Student: The target is histidinol-phosphatase from Anaerofustis stercorihominis, and the binder is a 71-residue minibinder. How does the starting design sit?

Target: MYKQLNEFSDFDIISHINYIIRYIYKDTKIRFDYSPYEDCLREIIKKIAHMQKGIEINTSGLFQGVDETFPSLWLVKIFKEYSGKIITVGSDAHNPQDIIRGYKYALELLKLAGFTKIASFEKRNIKFINIE

Starting design: MRRYLPAVHEPSGRIRRAKSFSQDGDRVRLDDEVFDADPDALGDEDAEVRVAEIRRDGRTFYFLGLLVDDN

Modelled complex:
Amino acid sequence: MYKQLNEFSDFDIISHINYIIRYIYKDTKIRFDYSPYEDCLREIIKKIAHMQKGIEINTSGLFQGVDETFPSLWLVKIFKEYSGKIITVGSDAHNPQDIIRGYKYALELLKLAGFTKIASFEKRNIKFINIE
Amino acid sequence: MRRYLPAVHEPSGRIRRAKSFSQDGDRVRLDDEVFDADPDALGDEDAEVRVAEIRRDGRTFYFLGLLVDDN
């Protein structure tokens, strides 16, 4: 009984988390500041790690006035601290140089946070790629 | 013109942005703060991404710099 209810609740939780993350990301790009959402983001990251779900580092903010990735280094460190393992790097940018620069930056950020691998999704499989 | 986006990553993981960056040998200035760094570890001044361990008052910080195009 409780097992079935918890599994259904997990799908609802994931949907709400994704919605909140998208809102924060959009609002942060308008305000050029993550600071209003720090406590909320910490709790969200802990929950994602606890559920053994993945996060994606979006590098677009580096080139759009925020001057930071989403999530930032300290949030990625929290993800690592709570045994999160699935992490990817992505960008909304269309400029190839911004994509490449952002990717290099994200890999260095991940190394600072203690990660040695990133996830890649290929043909419906998760593949872990060494950083360096 | 290209500009540098310097950031200091504290041991806690918090990020502090700087508006200015300069280097003189084993010393790095970020705004009003001066840090010690290994010049070889800091890398080339032309590198698009630079990452180094920097130190101040016995504490370890991380410099993470990104070279971007400026308007």

Tutor: It lays its strands against a mostly helical surface. Binder Val49, Val51, Tyr62 and Leu64 cover the target helix bearing Tyr105, Glu108 and Leu112, while binder Leu66 meets target Leu62, Phe63, Arg101 and Tyr105. Binder Glu48 and Asp69 form salt bridges with target Arg101, and the first two strands reach target Glu38, Asp67, Glu68, Leu73 and Trp74. All structures and outcomes here are computed, not measured, and real binding may differ.

Student: Is the I15A candidate worse at binding than the running best, our starting design?

Tutor: No, they're predicted to be comparable. Binder Ile15, on the second strand, rests against target Glu68, and alanine keeps that contact. The extra bulk seems to add little, and isoleucine stays.

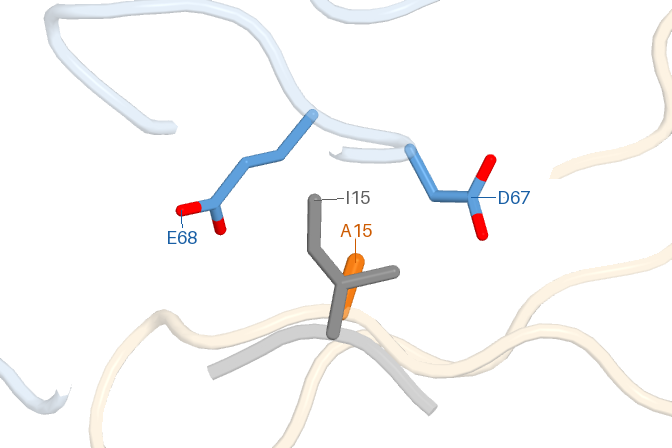
I15A near target Asp67 and Glu68, with the old binder overlaid on the new pose, the old side chain gray, the new one orange and target residues blue. The close-ups each come from a single predicted structure, whose polar contacts are dashed; the text goes by what most predictions agree on, which may be fewer bonds.

Student: Should I prioritize H9Q when choosing which binders to make?

Tutor: No, predicted binding falls sharply. Binder His9, on the first strand, lies against target Leu73, whereas the glutamine candidate has no reliable pose. A flexible, polar amide probably covers leucine less well than a ring does.

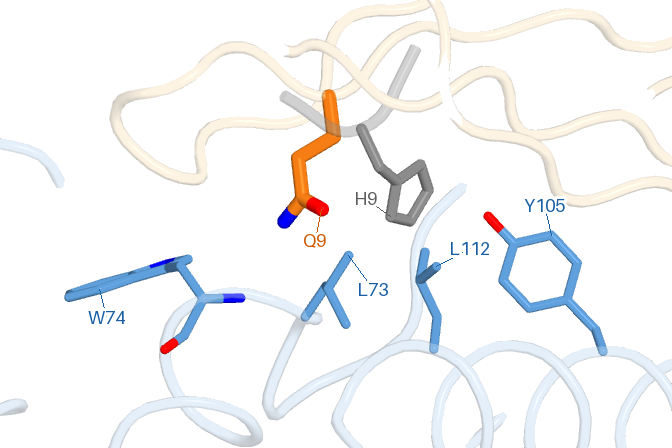
H9Q with target Leu73, Trp74, Tyr105 and Leu112.

Student: With V49A, is binding tightened or loosened?

Tutor: Greatly loosened, by the look of the prediction. Binder Val49, on the sixth strand, nestles against target Lys104, Tyr105 and Glu108. With alanine the binder cannot be placed confidently, perhaps because a lone methyl leaves that stretch of helix poorly covered.

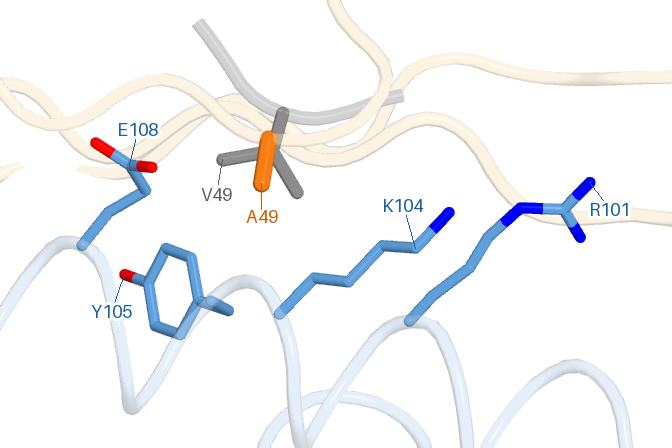
V49A with target Arg101, Lys104, Tyr105 and Glu108.

Student: True or false: G13V would boost affinity.

Tutor: False; predicted affinity drops steeply. Binder Gly13, on the second strand, makes a backbone-to-backbone hydrogen bond with target Trp74. Valine leaves the pose uncertain, and I infer that so close an approach has little room for a side chain.

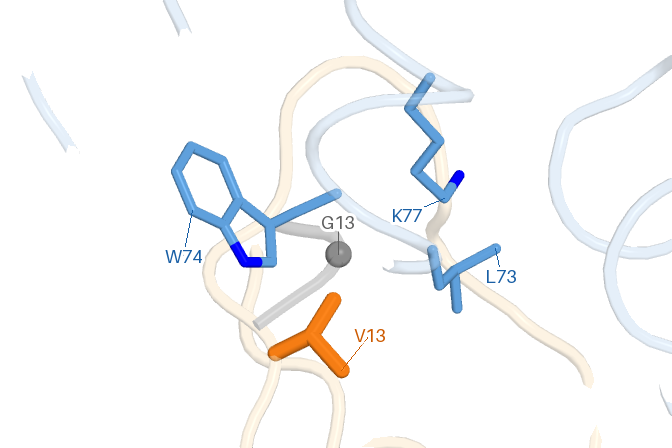
G13V overlaid on the earlier pose, with target Leu73, Trp74 and Lys77.

Student: Does R14W bind worse than the running best?

Tutor: Yes, it is predicted to be worse. Binder Arg14, on the same strand, forms a salt bridge with target Glu38. Tryptophan cannot supply that charge, which may explain the loss, though there is no trustworthy pose to inspect.

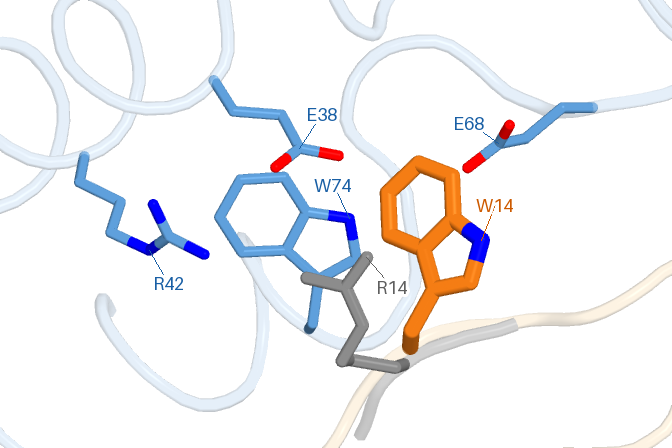
R14W overlaid on the earlier pose, with target Glu38, Arg42, Glu68 and Trp74.

Student: Should H9F be a priority?

Tutor: Yes, predicted binding rises sharply. Like histidine, binder Phe9 contacts target Leu73, but a wholly nonpolar ring plausibly suits leucine better. Elsewhere, binder Arg2 moves away from the like charge of target Arg101, binder Glu48 loses its salt bridge to that arginine, and binder Arg17 eases off target Asp67. H9F becomes the running best.

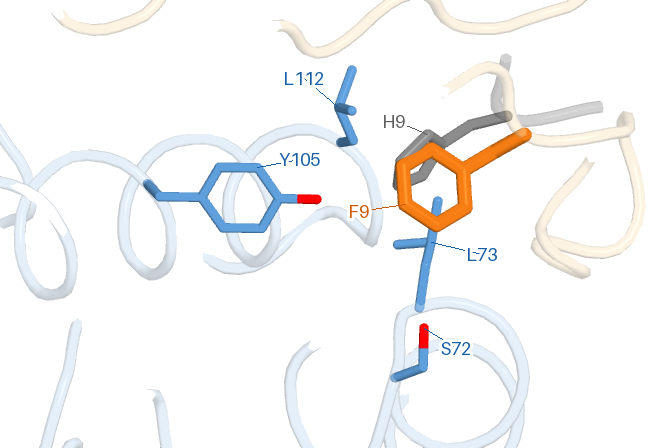
H9F with target Ser72, Leu73, Tyr105 and Leu112.

Student: Does adding I15Q tighten or loosen binding?

Tutor: The prediction has it tightened. Binder Ile15 now only grazes target Asp67 and Glu68. Glutamine lies against Glu68 and hydrogen-bonds to the Asp67 backbone, which neither isoleucine nor alanine can do with its side chain. Binder Glu48 also regains its salt bridge and binder Leu67 settles against target Arg101, though binder Val51 leaves target Leu112. The running best now carries H9F and I15Q.

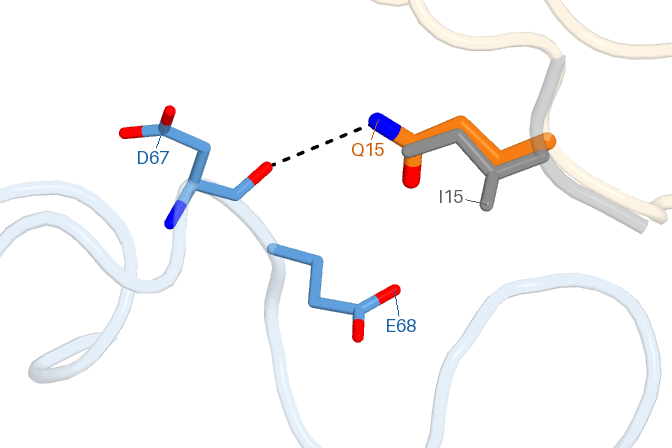
I15Q with target Asp67 and Glu68.

Student: True or false: L67V would raise affinity.

Tutor: False; computed affinity stays level. Binder Leu67, on the seventh strand, leans on target Arg101 and hydrogen-bonds to it through its backbone. Valine hardly reaches that arginine, but binder Val51 and Val68 pick up target Leu112 and Phe63, respectively, perhaps compensating. Leucine stays.

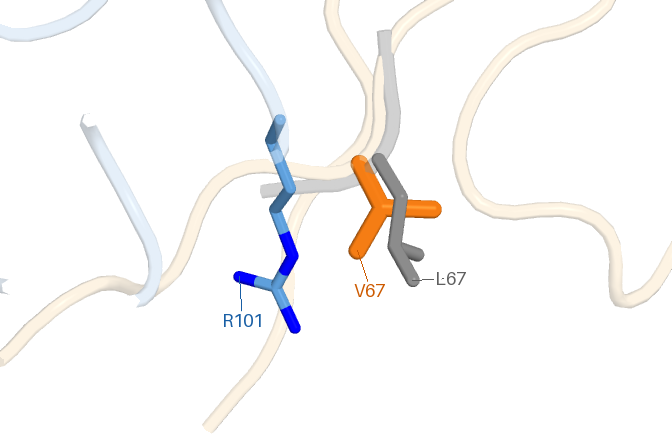
L67V with target Arg101.

Student: Is G13Y a worse binder than the running best?

Tutor: Yes, far worse in the prediction, with no dependable pose. Tyrosine's ring probably crowds the spot where binder Gly13 bonds to the backbone of target Trp74.

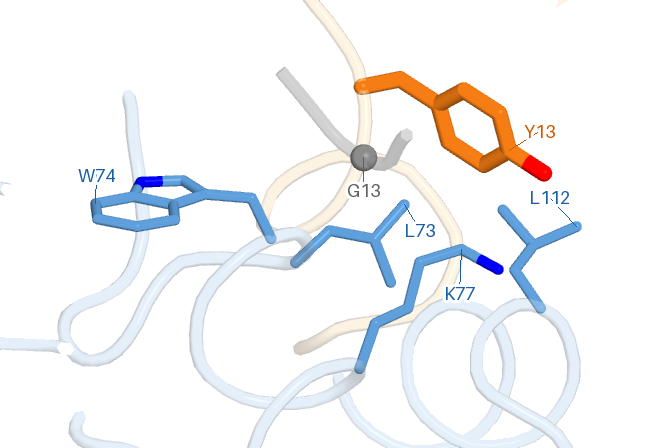
G13Y overlaid on the earlier pose, with target Leu73, Trp74, Lys77 and Leu112.

Student: Would you prioritize V68P?

Tutor: No, binding is expected to fall. Binder residue 68, in the closing loop, only brushes target Arg101 as either valine or proline. Its neighbor Leu67 stops resting on that arginine, however, so the cost may be indirect.

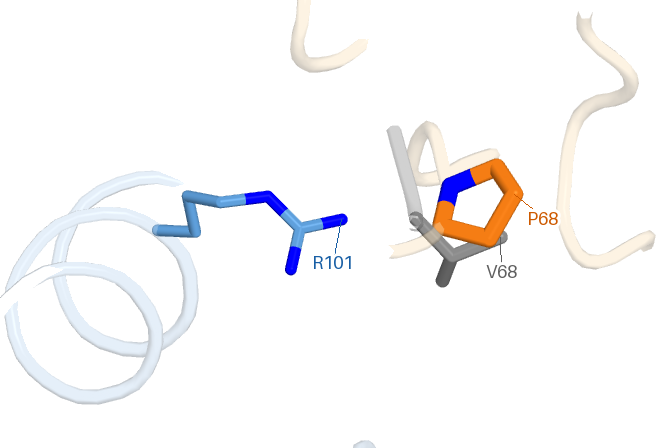
V68P with target Arg101.

Student: With F9H, is binding tighter or looser?

Tutor: Much looser, as modelled. Restoring binder His9 keeps the contact with target Leu73, but binder Glu48 loses its salt bridge and Leu67 its side-on contact with target Arg101. Phenylalanine is thus favored with or without Gln15, probably for its greater hydrophobicity.

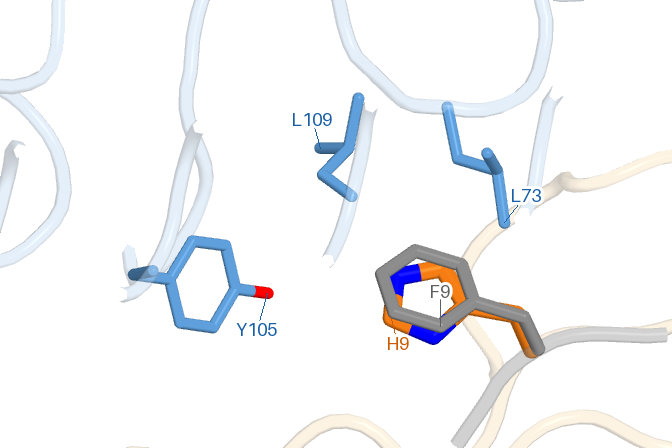
F9H with target Leu73, Tyr105 and Leu109.

Student: True or false: L66F would improve affinity.

Tutor: False; predicted affinity goes down a long way. On the binder's seventh strand, phenylalanine touches target Leu62, Phe63, Arg101 and Tyr105, just as leucine does. Yet the salt bridge from binder Glu48 and the packing of binder Leu67 on target Arg101 disappear, suggesting that the larger ring disturbs the surrounding fit.

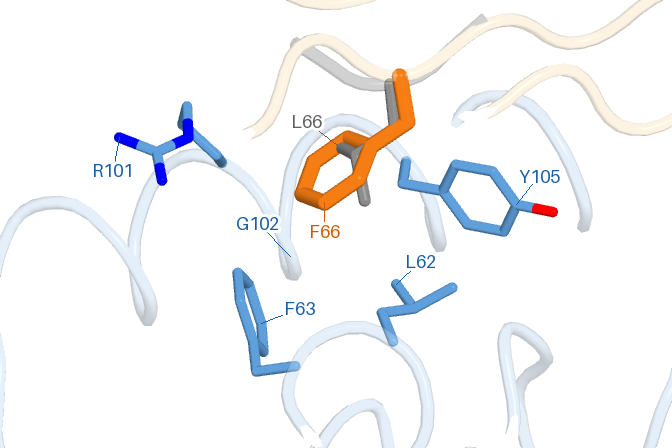
L66F with target Leu62, Phe63, Arg101, Gly102 and Tyr105.

Student: Is V68Q worse than the running best?

Tutor: Yes, its predicted binding is weaker. Glutamine, like valine, scarcely touches target Arg101. Binder Arg2 gains a salt bridge with target Asp67, but binder Leu67 slips off Arg101, as with proline. Valine may help position this loop, though its own contacts don't explain the preference.

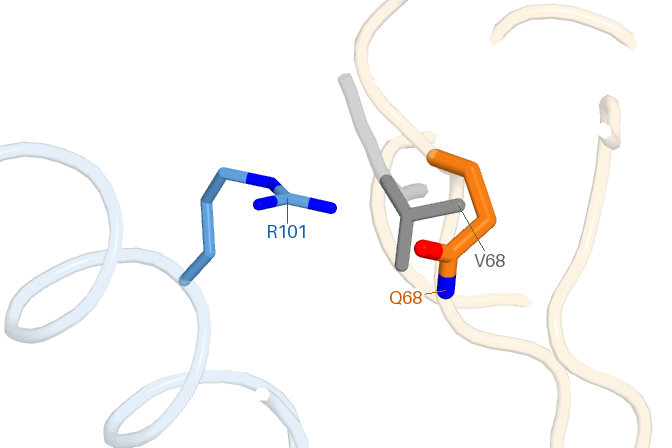
V68Q with target Arg101.

Student: Should I put L66V ahead of the others?

Tutor: There's no particular reason to; predicted binding is about unchanged. Binder Val66 gives up target Leu62 but keeps Phe63, Arg101 and Tyr105, and binder Val68 gains target Phe63. This site seems to tolerate a smaller aliphatic group better than an aromatic ring. Leucine stays.

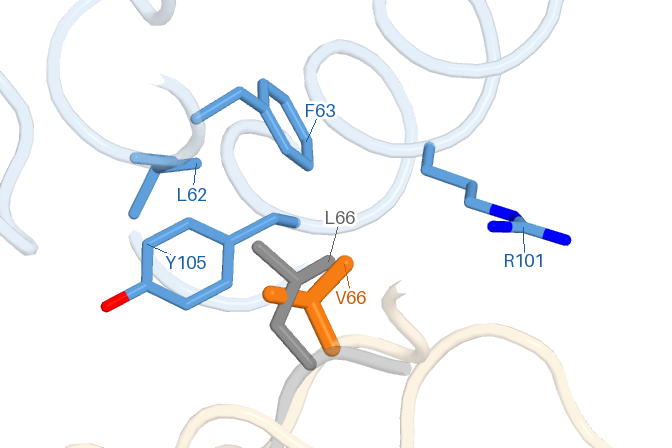
L66V with target Leu62, Phe63, Arg101 and Tyr105.

Student: Does A7R tighten or loosen things?

Tutor: Loosens them, going by the prediction. Binder Ala7, on the first strand, just skims target Tyr105. Arginine presses against it and meets target Asp67 with a salt bridge and a hydrogen bond to its backbone. But binder Leu5 loses target Asp67, and binder Leu64 loses target Glu108. The new polar bonds may not repay the displaced packing.

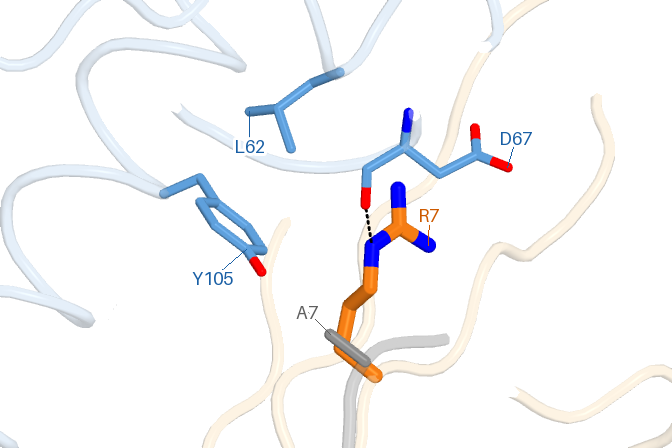
A7R with target Leu62, Asp67 and Tyr105.

Student: True or false: R17W would boost affinity.

Tutor: False; computed affinity falls heavily. Binder Arg17, in a loop, is only lightly in touch with target Val66 and Asp67, yet tryptophan leaves no convincing pose. Added bulk or lost positive charge beside this acidic loop could matter, but the contacts don't settle it.

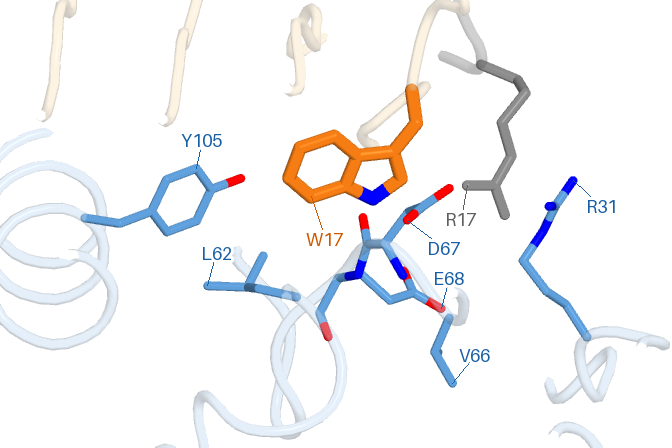
R17W overlaid on the earlier pose, with target Arg31, Leu62, Val66, Asp67, Glu68 and Tyr105.

Student: Is G13I worse at binding than the running best?

Tutor: Yes, it is predicted to be far worse, and its placement is uncertain. Like valine and tyrosine, isoleucine probably obstructs the close backbone pairing that binder Gly13 makes with target Trp74.

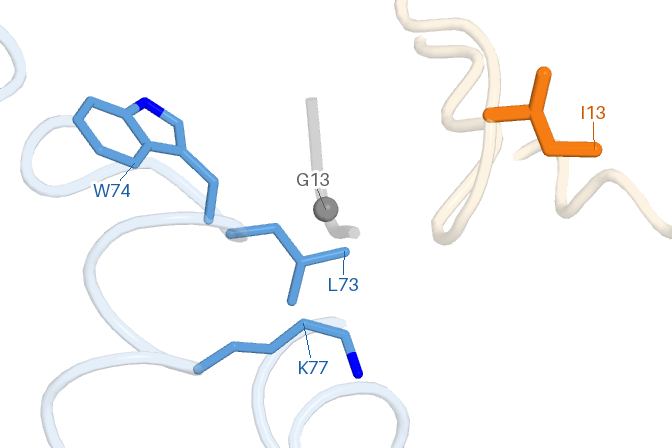
G13I overlaid on the earlier pose, with target Leu73, Trp74 and Lys77.

Student: Which design comes out best overall?

Tutor: The one carrying H9F and I15Q. It has a confidently modelled interface and is predicted to bind far better than the start.

Final design: MRRYLPAVFEPSGRQRRAKSFSQDGDRVRLDDEVFDADPDALGDEDAEVRVAEIRRDGRTFYFLGLLVDDN

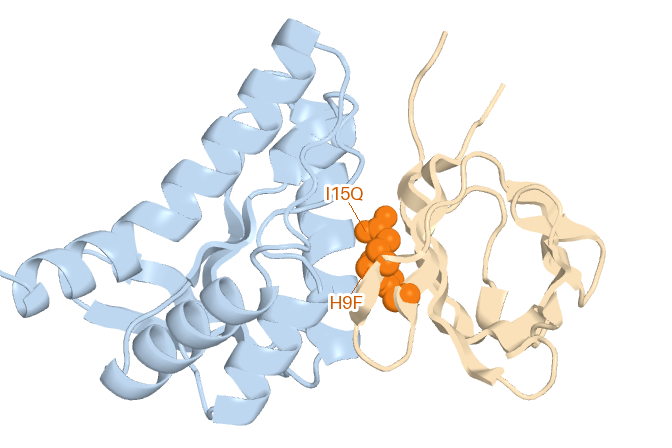
The whole final complex, with the target pale blue, the binder pale orange and side chains that differ from the start as orange spheres.

Student: So what does this target want from a binder?

Tutor: The predictions favor nonpolar cover for its helices: phenylalanine at binder position 9 against target Leu73, valine at 49 against target Tyr105 and its neighbors, and leucine or valine at 66 by target Phe63. Binder Val51, Tyr62 and Leu64 extend that cover, though no swap tests them.

Around it, they favor glycine at binder position 13 for backbone pairing with target Trp74, arginine at 14 for target Glu38, and glutamine at 15 for the backbone of target Asp67. Binder Glu48 and Asp69, also untested, offer negative charge to target Arg101.

They disfavor bulky side chains at binder position 13, polar ones at 9, alanine at 49, phenylalanine at 66 and tryptophan at 14 or 17. Even lightly touching positions deserve care: binder Ala7 fares better than arginine despite arginine's extra bonds, and Val68 better than proline or glutamine.